A tryptophan in a loop was the most distinctive residue of this site on the thioredoxin-like protein YdbP from Sporolactobacillus, where it lay among prolines and charged side chains. All structures and outcomes here came from computation, and no affinity was measured.

Target sequence: MKAIETAEEFKEVTGQPKTVIIKFETTWCPDCKRLNTYVDDIVKDFSFEWFSADRDKFPDLSEKYQVLGIPSLLAFRNGEKTAHLRADDKSPDEIREYLKTIEA

Starting minibinder, 93 residues: SVEEEASFLDNPDPGPHAAFLLAMRDLTRKYARQFRSGKISVKKLIRPYAVLLADSRHYLRKQGRSLSRHNRRLVIRLIRFLERLIRELRAMQ

Predicted complex (target, then binder):
């Protein structure tokens, strides 16, 4: 999963006319480490493009999109947030259901 | 200075929780440097510290049983330190 390194890159990938999933996380977060043990299996089951973003590197983005909990899975299309899941307390099945709703 | 005050986080007990404590030290210092250099205003500085405070409270709640006595004491001190920093910044507005 490619990590977003700049705010310009964030705008580019989230501005696309297709749905992009942004996984907001941090390097120190135990819930993020737990998600990362299985997230690749989930990613390959869906046709979305996926990126990660360090919440602490982008405090203005985390404020703008109201990323309070980590990890969080946000969907973007045409520069707008279209869906938001706080994933710190979600099971793999709950995350799959969220993504099925976005896909539909 | 805030940068010097954060030095209480220099020596966490080793293990998985050290990464959290050292990250909190480094982020606190980073934001203090940005403020001192004029890169960030008082208004814009409160939010990042409030996020670190929320993270630290959450970390204590979820990881408290696995923290060593020393590391738990550092997290509690970190929480109090961030609370004071935020109060001081709000008073400056």
């Amino acid at each position: 999963m490619k990590a977003i390194e700049t705010a310009e890159e964030f705008k580019e990938v989230t501005g696309q006319p297709k749905t992009v999933i942004i996984k907001f996380e941090t390097t120190w977060c135990p819930d993020c480490k737990r998600l990362n043990t299985y997230v690749d299996d989930i990613v390959k089951d869906f046709s979305f493009e996926w990126f990660s973003a360090d919440r602490d590197k982008f405090p203005d983005l985390s404020e703008k999109y109201q990323v309070l909990g980590i990890p969080s899975l946000l969907a973007f299309r045409n520069g707008e947030k279209t869906a938001h899941l706080r994933a710190d307390d979600k099971s793999p099945d709950e995350i799959r259901e969220y993504l099925k709703t976005i896909e539909a | 200075s805030v940068e010097e005050e954060a030095s209480f986080l220099d020596n966490p007990d080793p293990g998985p929780h050290a990464a959290f404590l050292l990250a909190m030290r480094d982020l606190t210092r980073k934001y203090a440097r940005q403020f001192r250099s004029g890169k960030i205003s008082v208004k814009k500085l409160i939010r990042p510290y409030a996020v670190l405070l929320a993270d630290s409270r959450h970390y204590l709640r979820k990881q408290g049983r696995s923290l060593s006595r020393h590391n738990r004491r550092l997290v509690i001190r970190l929480i109090r330190f961030l609370e004071r920093l935020i109060r001081e910044l709000r008073a400056m507005q």

The binder presented its second and third helices to the target. From helix 2, Phe20, Ala23 and Met24 lay against target Trp28, while Leu27 and Tyr31 met target Asp56. From helix 3, Arg47, Asp55, Tyr59, Lys62 and Gln63 covered a patch formed by target Trp28, Pro30, Asp31, Arg55 and Glu63. Each trial mutated the best binder so far, called the reference, and was compared with it.

Trial 1 changed methionine 24 to glutamate, leucine 27 to glutamate and arginine 47 to phenylalanine. The old residues touched target Trp28, Asp56 and Glu63, respectively. The modelled interaction got much weaker, and no reliable pose emerged. New acids near target Asp56 may have been repelled, but no single mutation could be blamed.

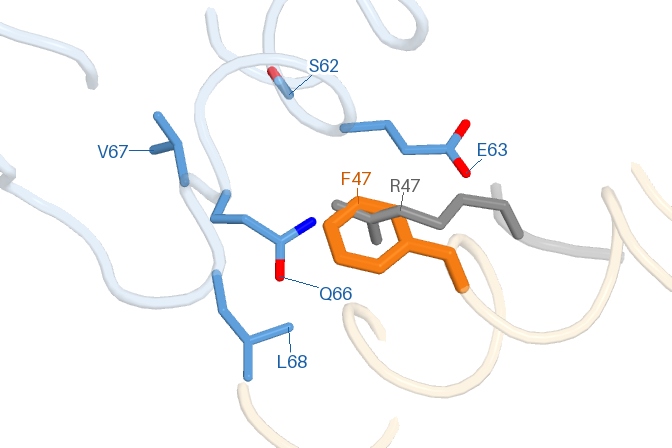
Arginine 47 (gray) to phenylalanine (orange), with target residues including Ser62, Glu63 and Gln66 in blue. Dashes in these pictures mark polar contacts in a single prediction; the text counts only contacts that most of the models share.

Trial 2 combined leucine 27 to phenylalanine with aspartate 55 to glutamate. Leu27 rested on target Asp56, while Asp55 lay against target Trp28 and formed a salt bridge with target Arg55. The pair was computed to be strongly unfavorable. The binder could not be placed with confidence, perhaps because one or both larger side chains did not fit.

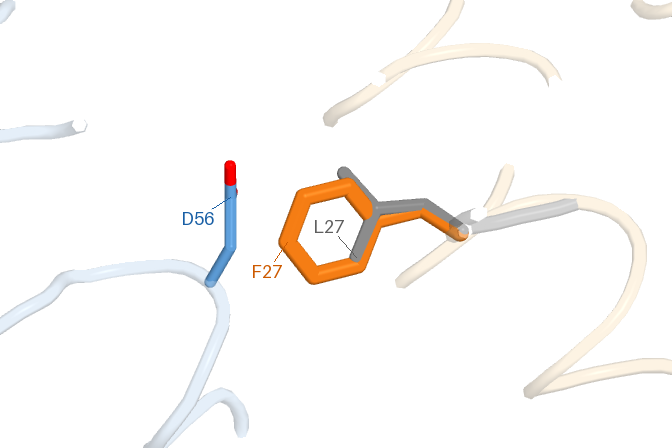
Leucine 27 to phenylalanine beside target Asp56, with the variant overlaid on the earlier pose.

Trial 3 mutated only aspartate 55 to tyrosine. Besides touching target Trp28 and Arg55, the aspartate sat near the like charge of target Asp56. The mutation was predicted to be highly deleterious and left no dependable pose. The salt bridge and compact shape probably mattered more than any repulsion from the neighboring acid.

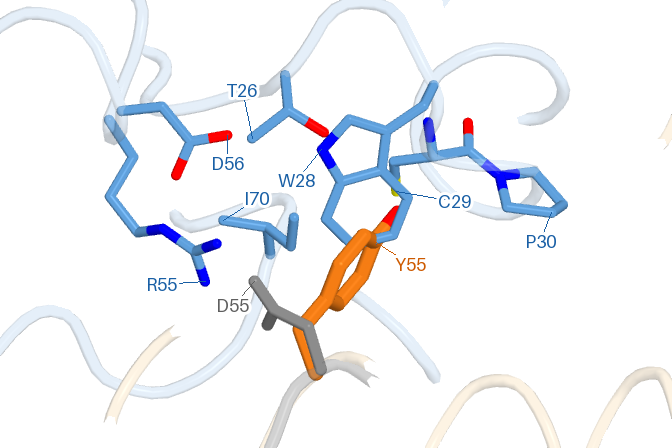
Aspartate 55 to tyrosine, overlaid on the earlier pose, near target Trp28, Pro30, Arg55 and Asp56.

Trial 4 changed lysine 62 to leucine on helix 3, where the lysine formed a salt bridge with target Asp31. A far weaker modelled interaction followed, with the binder's placement uncertain. Leucine cannot pair with a carboxylate, so the mutation likely removed an anchor.

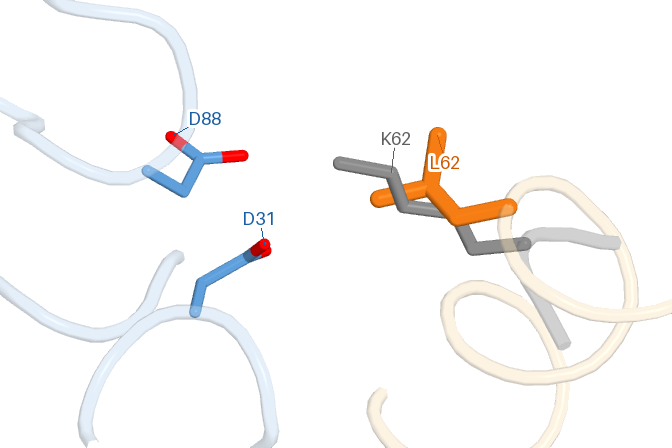
Lysine 62 to leucine, with target Asp31 and Asp88.

Trial 5 paired phenylalanine 20 to tryptophan with lysine 62 to arginine, at positions contacting target Trp28 and Asp31, respectively. This was computed to be very unfavorable, and no trustworthy pose was found. Both mutations preserved chemical class, suggesting that size or shape mattered at one position at least.

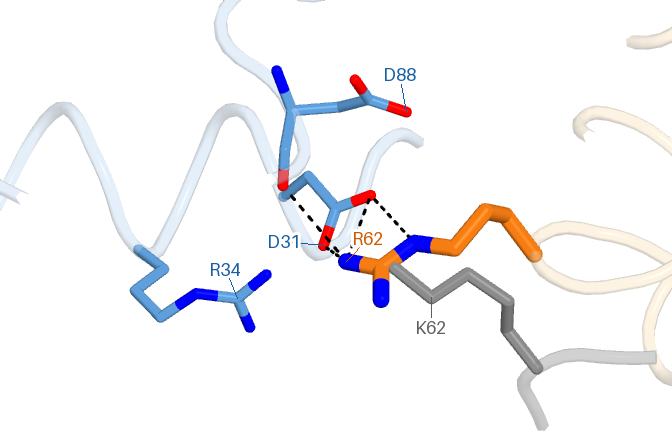
Lysine 62 to arginine, with target Asp31, Arg34 and Asp88.

Trial 6 changed alanine 19 to glutamate on helix 2, where the alanine only grazed target Trp28. The mutation was predicted to be beneficial and entered the reference. Glu19 packed against target Trp28 and formed a salt bridge with target Lys33. Its methylene groups probably covered more of the ring while carrying the charge out to the lysine.

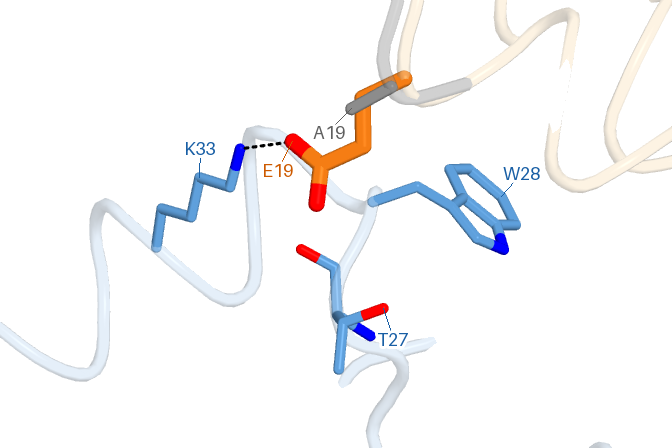
Alanine 19 to glutamate, with target Thr27, Trp28 and Lys33.

Trial 7 mutated tyrosine 59 to phenylalanine. The tyrosine, on helix 3, lay against target Trp28 and Pro30. The modelled interaction got weaker, so tyrosine stayed. Phe59 kept the proline contact but lost the tryptophan, and binder Lys62 came near the like charge of target Arg34. The hydroxyl may have helped seat the ring against the target loop.

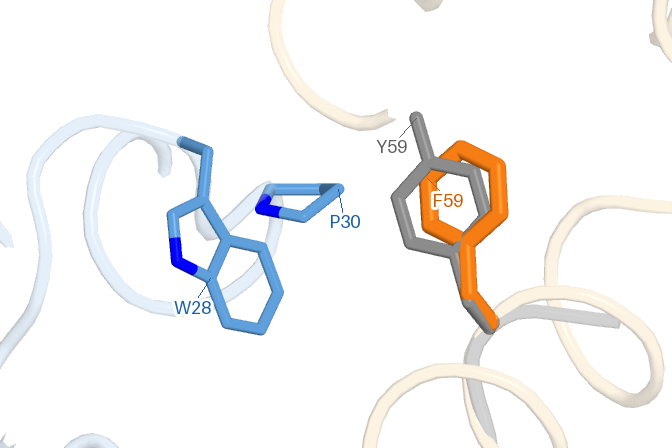
Tyrosine 59 to phenylalanine, with target Trp28 and Pro30.

Trial 8 changed tyrosine 49 to phenylalanine on helix 3 and asparagine 71 to glutamate on helix 4. Neither old residue touched the target consistently. The combination was computed to be favorable, and both mutations were carried forward. The new residues also lacked lasting target contacts, so the interface did not explain the gain.

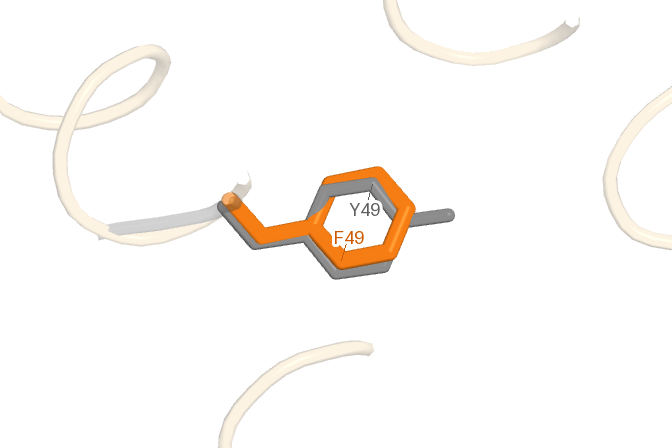
Tyrosine 49 to phenylalanine, with no target residue near enough to draw.

Trial 9 combined valine 51 to leucine with glutamine 63 to histidine, both on helix 3. Val51 brushed target Arg55, Asp56 and Leu68, and Gln63 rested on target Pro30. The pair was predicted to be strongly deleterious. Leu51 only skimmed target Ser62, while His63 kept the proline contact. Binder Arg47 gained a salt bridge with target Glu63, and binder Lys62 gained a salt bridge and backbone hydrogen bond with target Asp88. These added contacts left the loss unexplained.

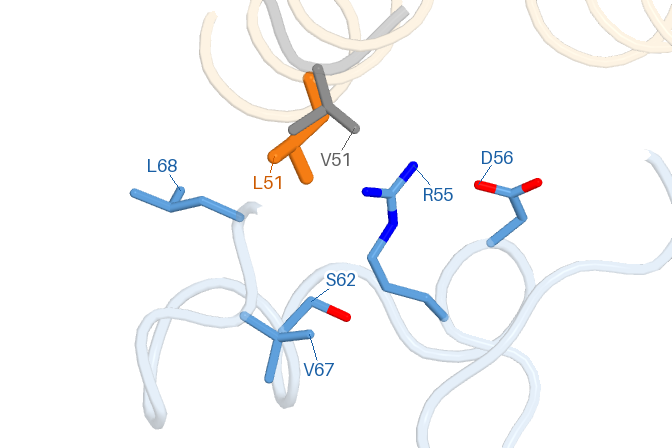
Valine 51 to leucine, near target Arg55, Asp56, Ser62 and Leu68.

Trial 10 changed lysine 30 to arginine and aspartate 55 to glutamate. Lys30, on helix 2, lightly touched target Asp56 and Lys57, while Asp55 met target Trp28 and Arg55. The modelled interaction became much weaker, without a convincing pose. Both charges were preserved, so the extra length of glutamate was a plausible cause, though it was not isolated.

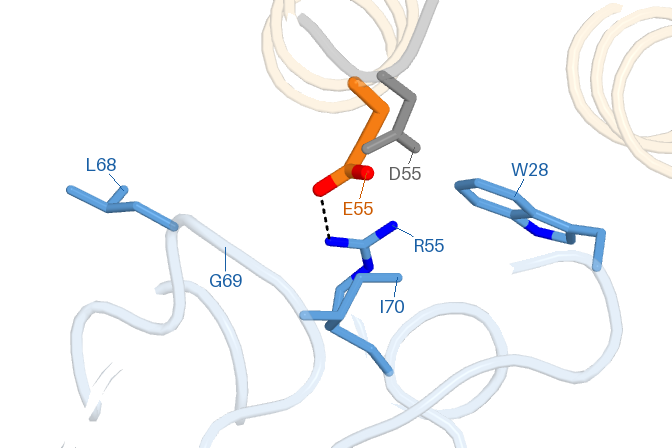
Aspartate 55 to glutamate, near target Trp28, Arg55, Gly69 and Ile70.

Trial 11 brought together phenylalanine 20 to valine, arginine 47 to methionine and aspartate 55 to glutamate. Phe20 and Asp55 touched target Trp28, with Asp55 also bridging to target Arg55. Arg47 lay against target Glu63 and hydrogen-bonded to the backbone of target Ser62. The set was computed to be highly unfavorable, and the pose was unresolved. Lost aromatic packing, a lost hydrogen bond or the longer acid could each have contributed.

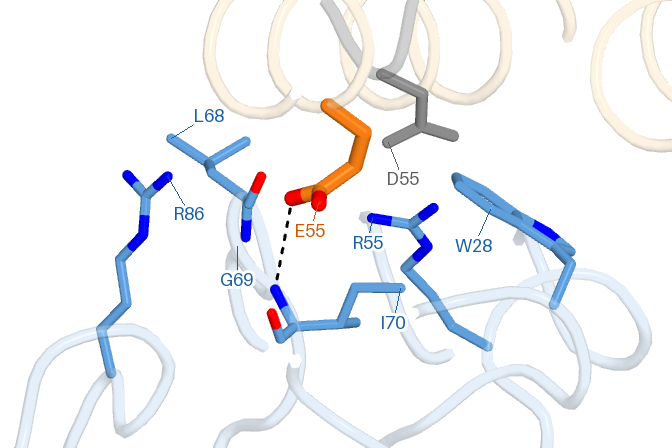
Aspartate 55 to glutamate, near target Trp28, Arg55, Leu68 and Arg86.

Trial 12 mutated arginine 47 to glutamine and aspartate 55 to histidine. The arginine contacted target Ser62 and Glu63, and the aspartate target Trp28 and Arg55. Together the mutations were predicted to be severely deleterious, with no reliable placement. Losing the acid opposite target Arg55 was a likely factor, as in trial 3, although the glutamine may also have hurt.

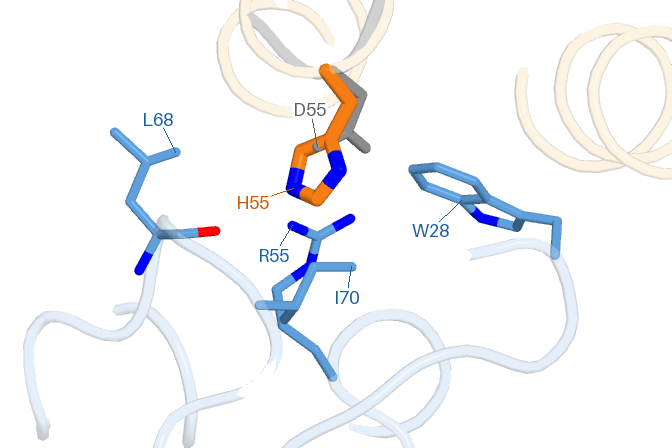
Aspartate 55 to histidine, overlaid on the earlier pose, with target Trp28, Arg55, Leu68 and Ile70.

Trial 13 changed methionine 24 to lysine, at a helix 2 position bordering target Trp28. This was predicted to be neutral, and the reference stood. Lys24 still lay against the ring, with its charge near target Arg55. Its long aliphatic stem apparently replaced methionine well enough, despite the like charges.

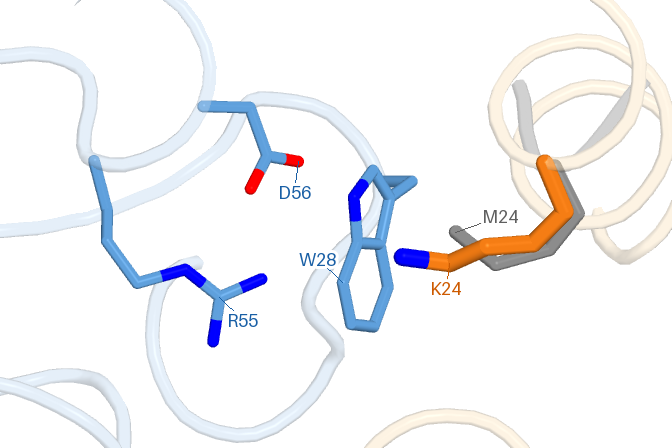
Methionine 24 to lysine, with target Trp28, Arg55 and Asp56.

Trial 14 mutated proline 48 to leucine on helix 3, where the proline scarcely reached target Pro59. The modelled interaction got stronger, and the variant became the reference. Leu48 packed against target Pro59, binder Lys44 gained salt bridges with target Asp60 and Glu63, and binder Arg47 gained one with target Glu63. Leucine probably filled a gap, and removing proline may have let the helix settle toward the acidic patch.

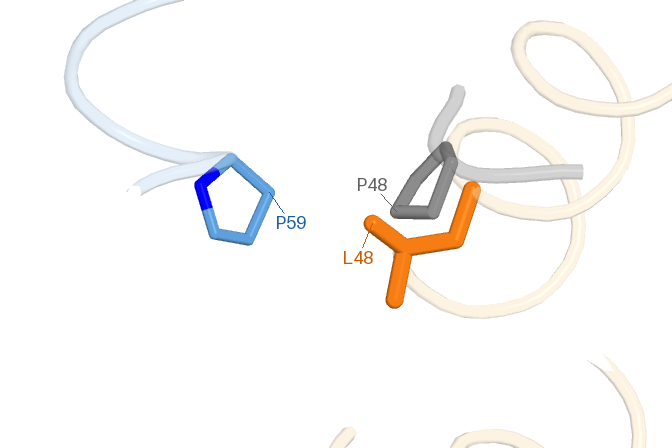
Proline 48 to leucine, with target Pro59.

Trial 15 changed aspartate 55 to phenylalanine, replacing the acid that touched target Trp28 and paired with target Arg55. The mutation was computed to be strongly unfavorable. The binder adopted a different pose, with Phe55 against target Gln66, Val67 and Leu68. As with tyrosine, a bulky uncharged ring seemed unable to support the original arrangement.

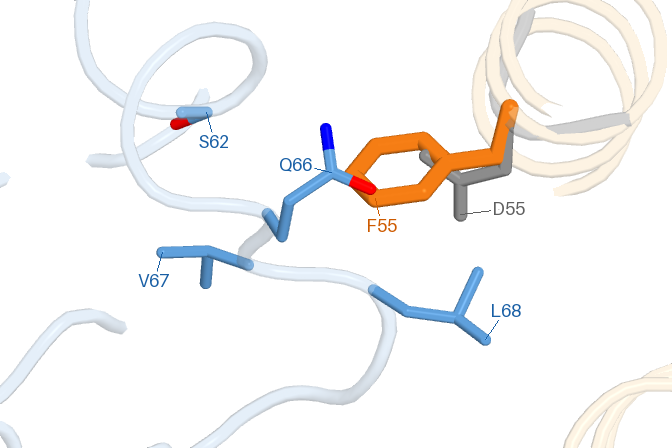
Aspartate 55 to phenylalanine, with the old binder overlaid on the new pose, beside target Ser62, Gln66, Val67 and Leu68.

Trial 16 mutated arginine 90 to lysine, at a helix 4 position without persistent target contact. The modelled interaction was essentially unchanged, and arginine was retained. Lys90 made no regular contact either, so a conservative swap there probably had little to disturb.

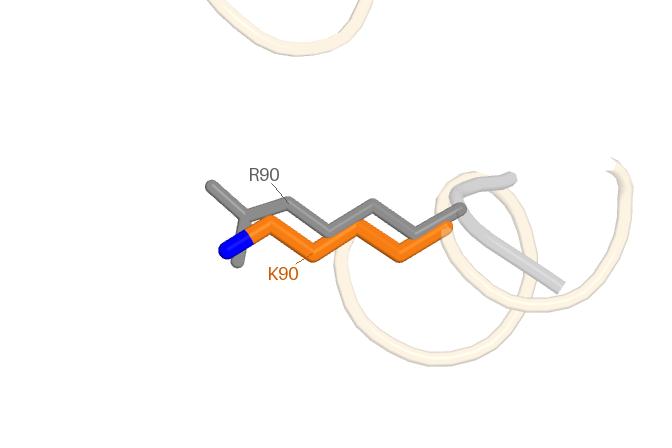
Arginine 90 to lysine, with no target residue near enough to draw.

Trial 17 combined leucine 21 to phenylalanine, methionine 24 to lysine and lysine 43 to glutamate. Met24 lay against target Trp28, whereas Leu21 on helix 2 and Lys43 on helix 3 had no stable target partner. The set was predicted to be beneficial and was kept. Lys24 again touched target Trp28 near target Arg55, and neither Phe21 nor Glu43 made a lasting contact. Because Lys24 alone had been neutral in an earlier reference, the other mutations may have contributed, but the contacts did not show how.

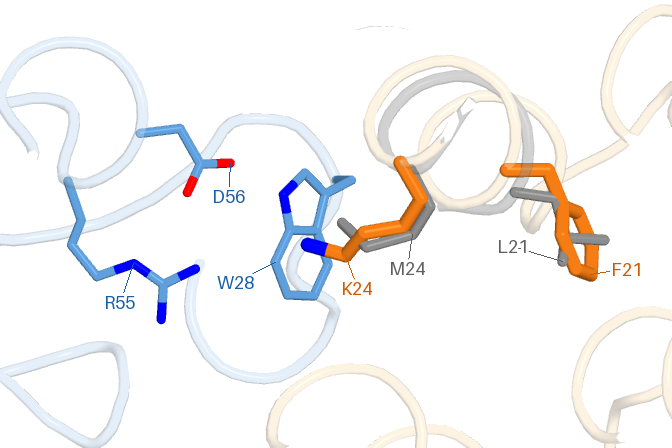
Methionine 24 to lysine and leucine 21 to phenylalanine, with target Trp28, Arg55 and Asp56.

The design from trial 17 was the best overall, with a confidently predicted interface and a modelled interaction far stronger than at the start. Its new residues were Glu19, Phe21, Lys24, Glu43, Leu48, Phe49 and Glu71.

Final sequence: SVEEEASFLDNPDPGPHAEFFLAKRDLTRKYARQFRSGKISVEKLIRLFAVLLADSRHYLRKQGRSLSRHERRLVIRLIRFLERLIRELRAMQ

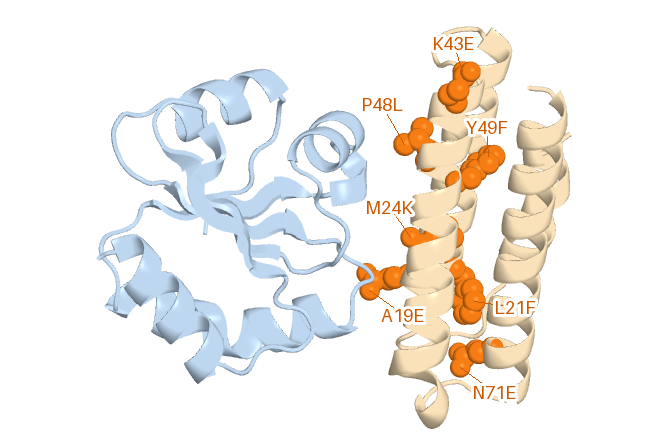
The final complex, with the target pale blue, the binder pale orange and side chains that differ from the start as orange spheres.

The predictions favored a binder that surrounded target Trp28 with aromatic and aliphatic surface: Phe20, Ala23, methionine or lysine at position 24, and Tyr59, which joined Gln63 against target Pro30. Around this core they favored complementary charges, with binder Glu19 facing target Lys33, binder Asp55 facing target Arg55 and binder Lys62 facing target Asp31. A hydrophobic leucine at position 48 suited target Pro59, alongside the basic binder residues Lys44 and Arg47 at the acidic patch of target Asp60 and Glu63.

The predictions argued most clearly against replacing binder Asp55: aromatic rings were highly unfavorable alone, as was every combination containing glutamate or histidine there. They also disfavored leucine at binder position 62 and phenylalanine at position 59. The favored route kept those established contacts and lengthened side chains that had fallen just short of the target, at positions 19 and 48, with chemistry matched to the surface opposite.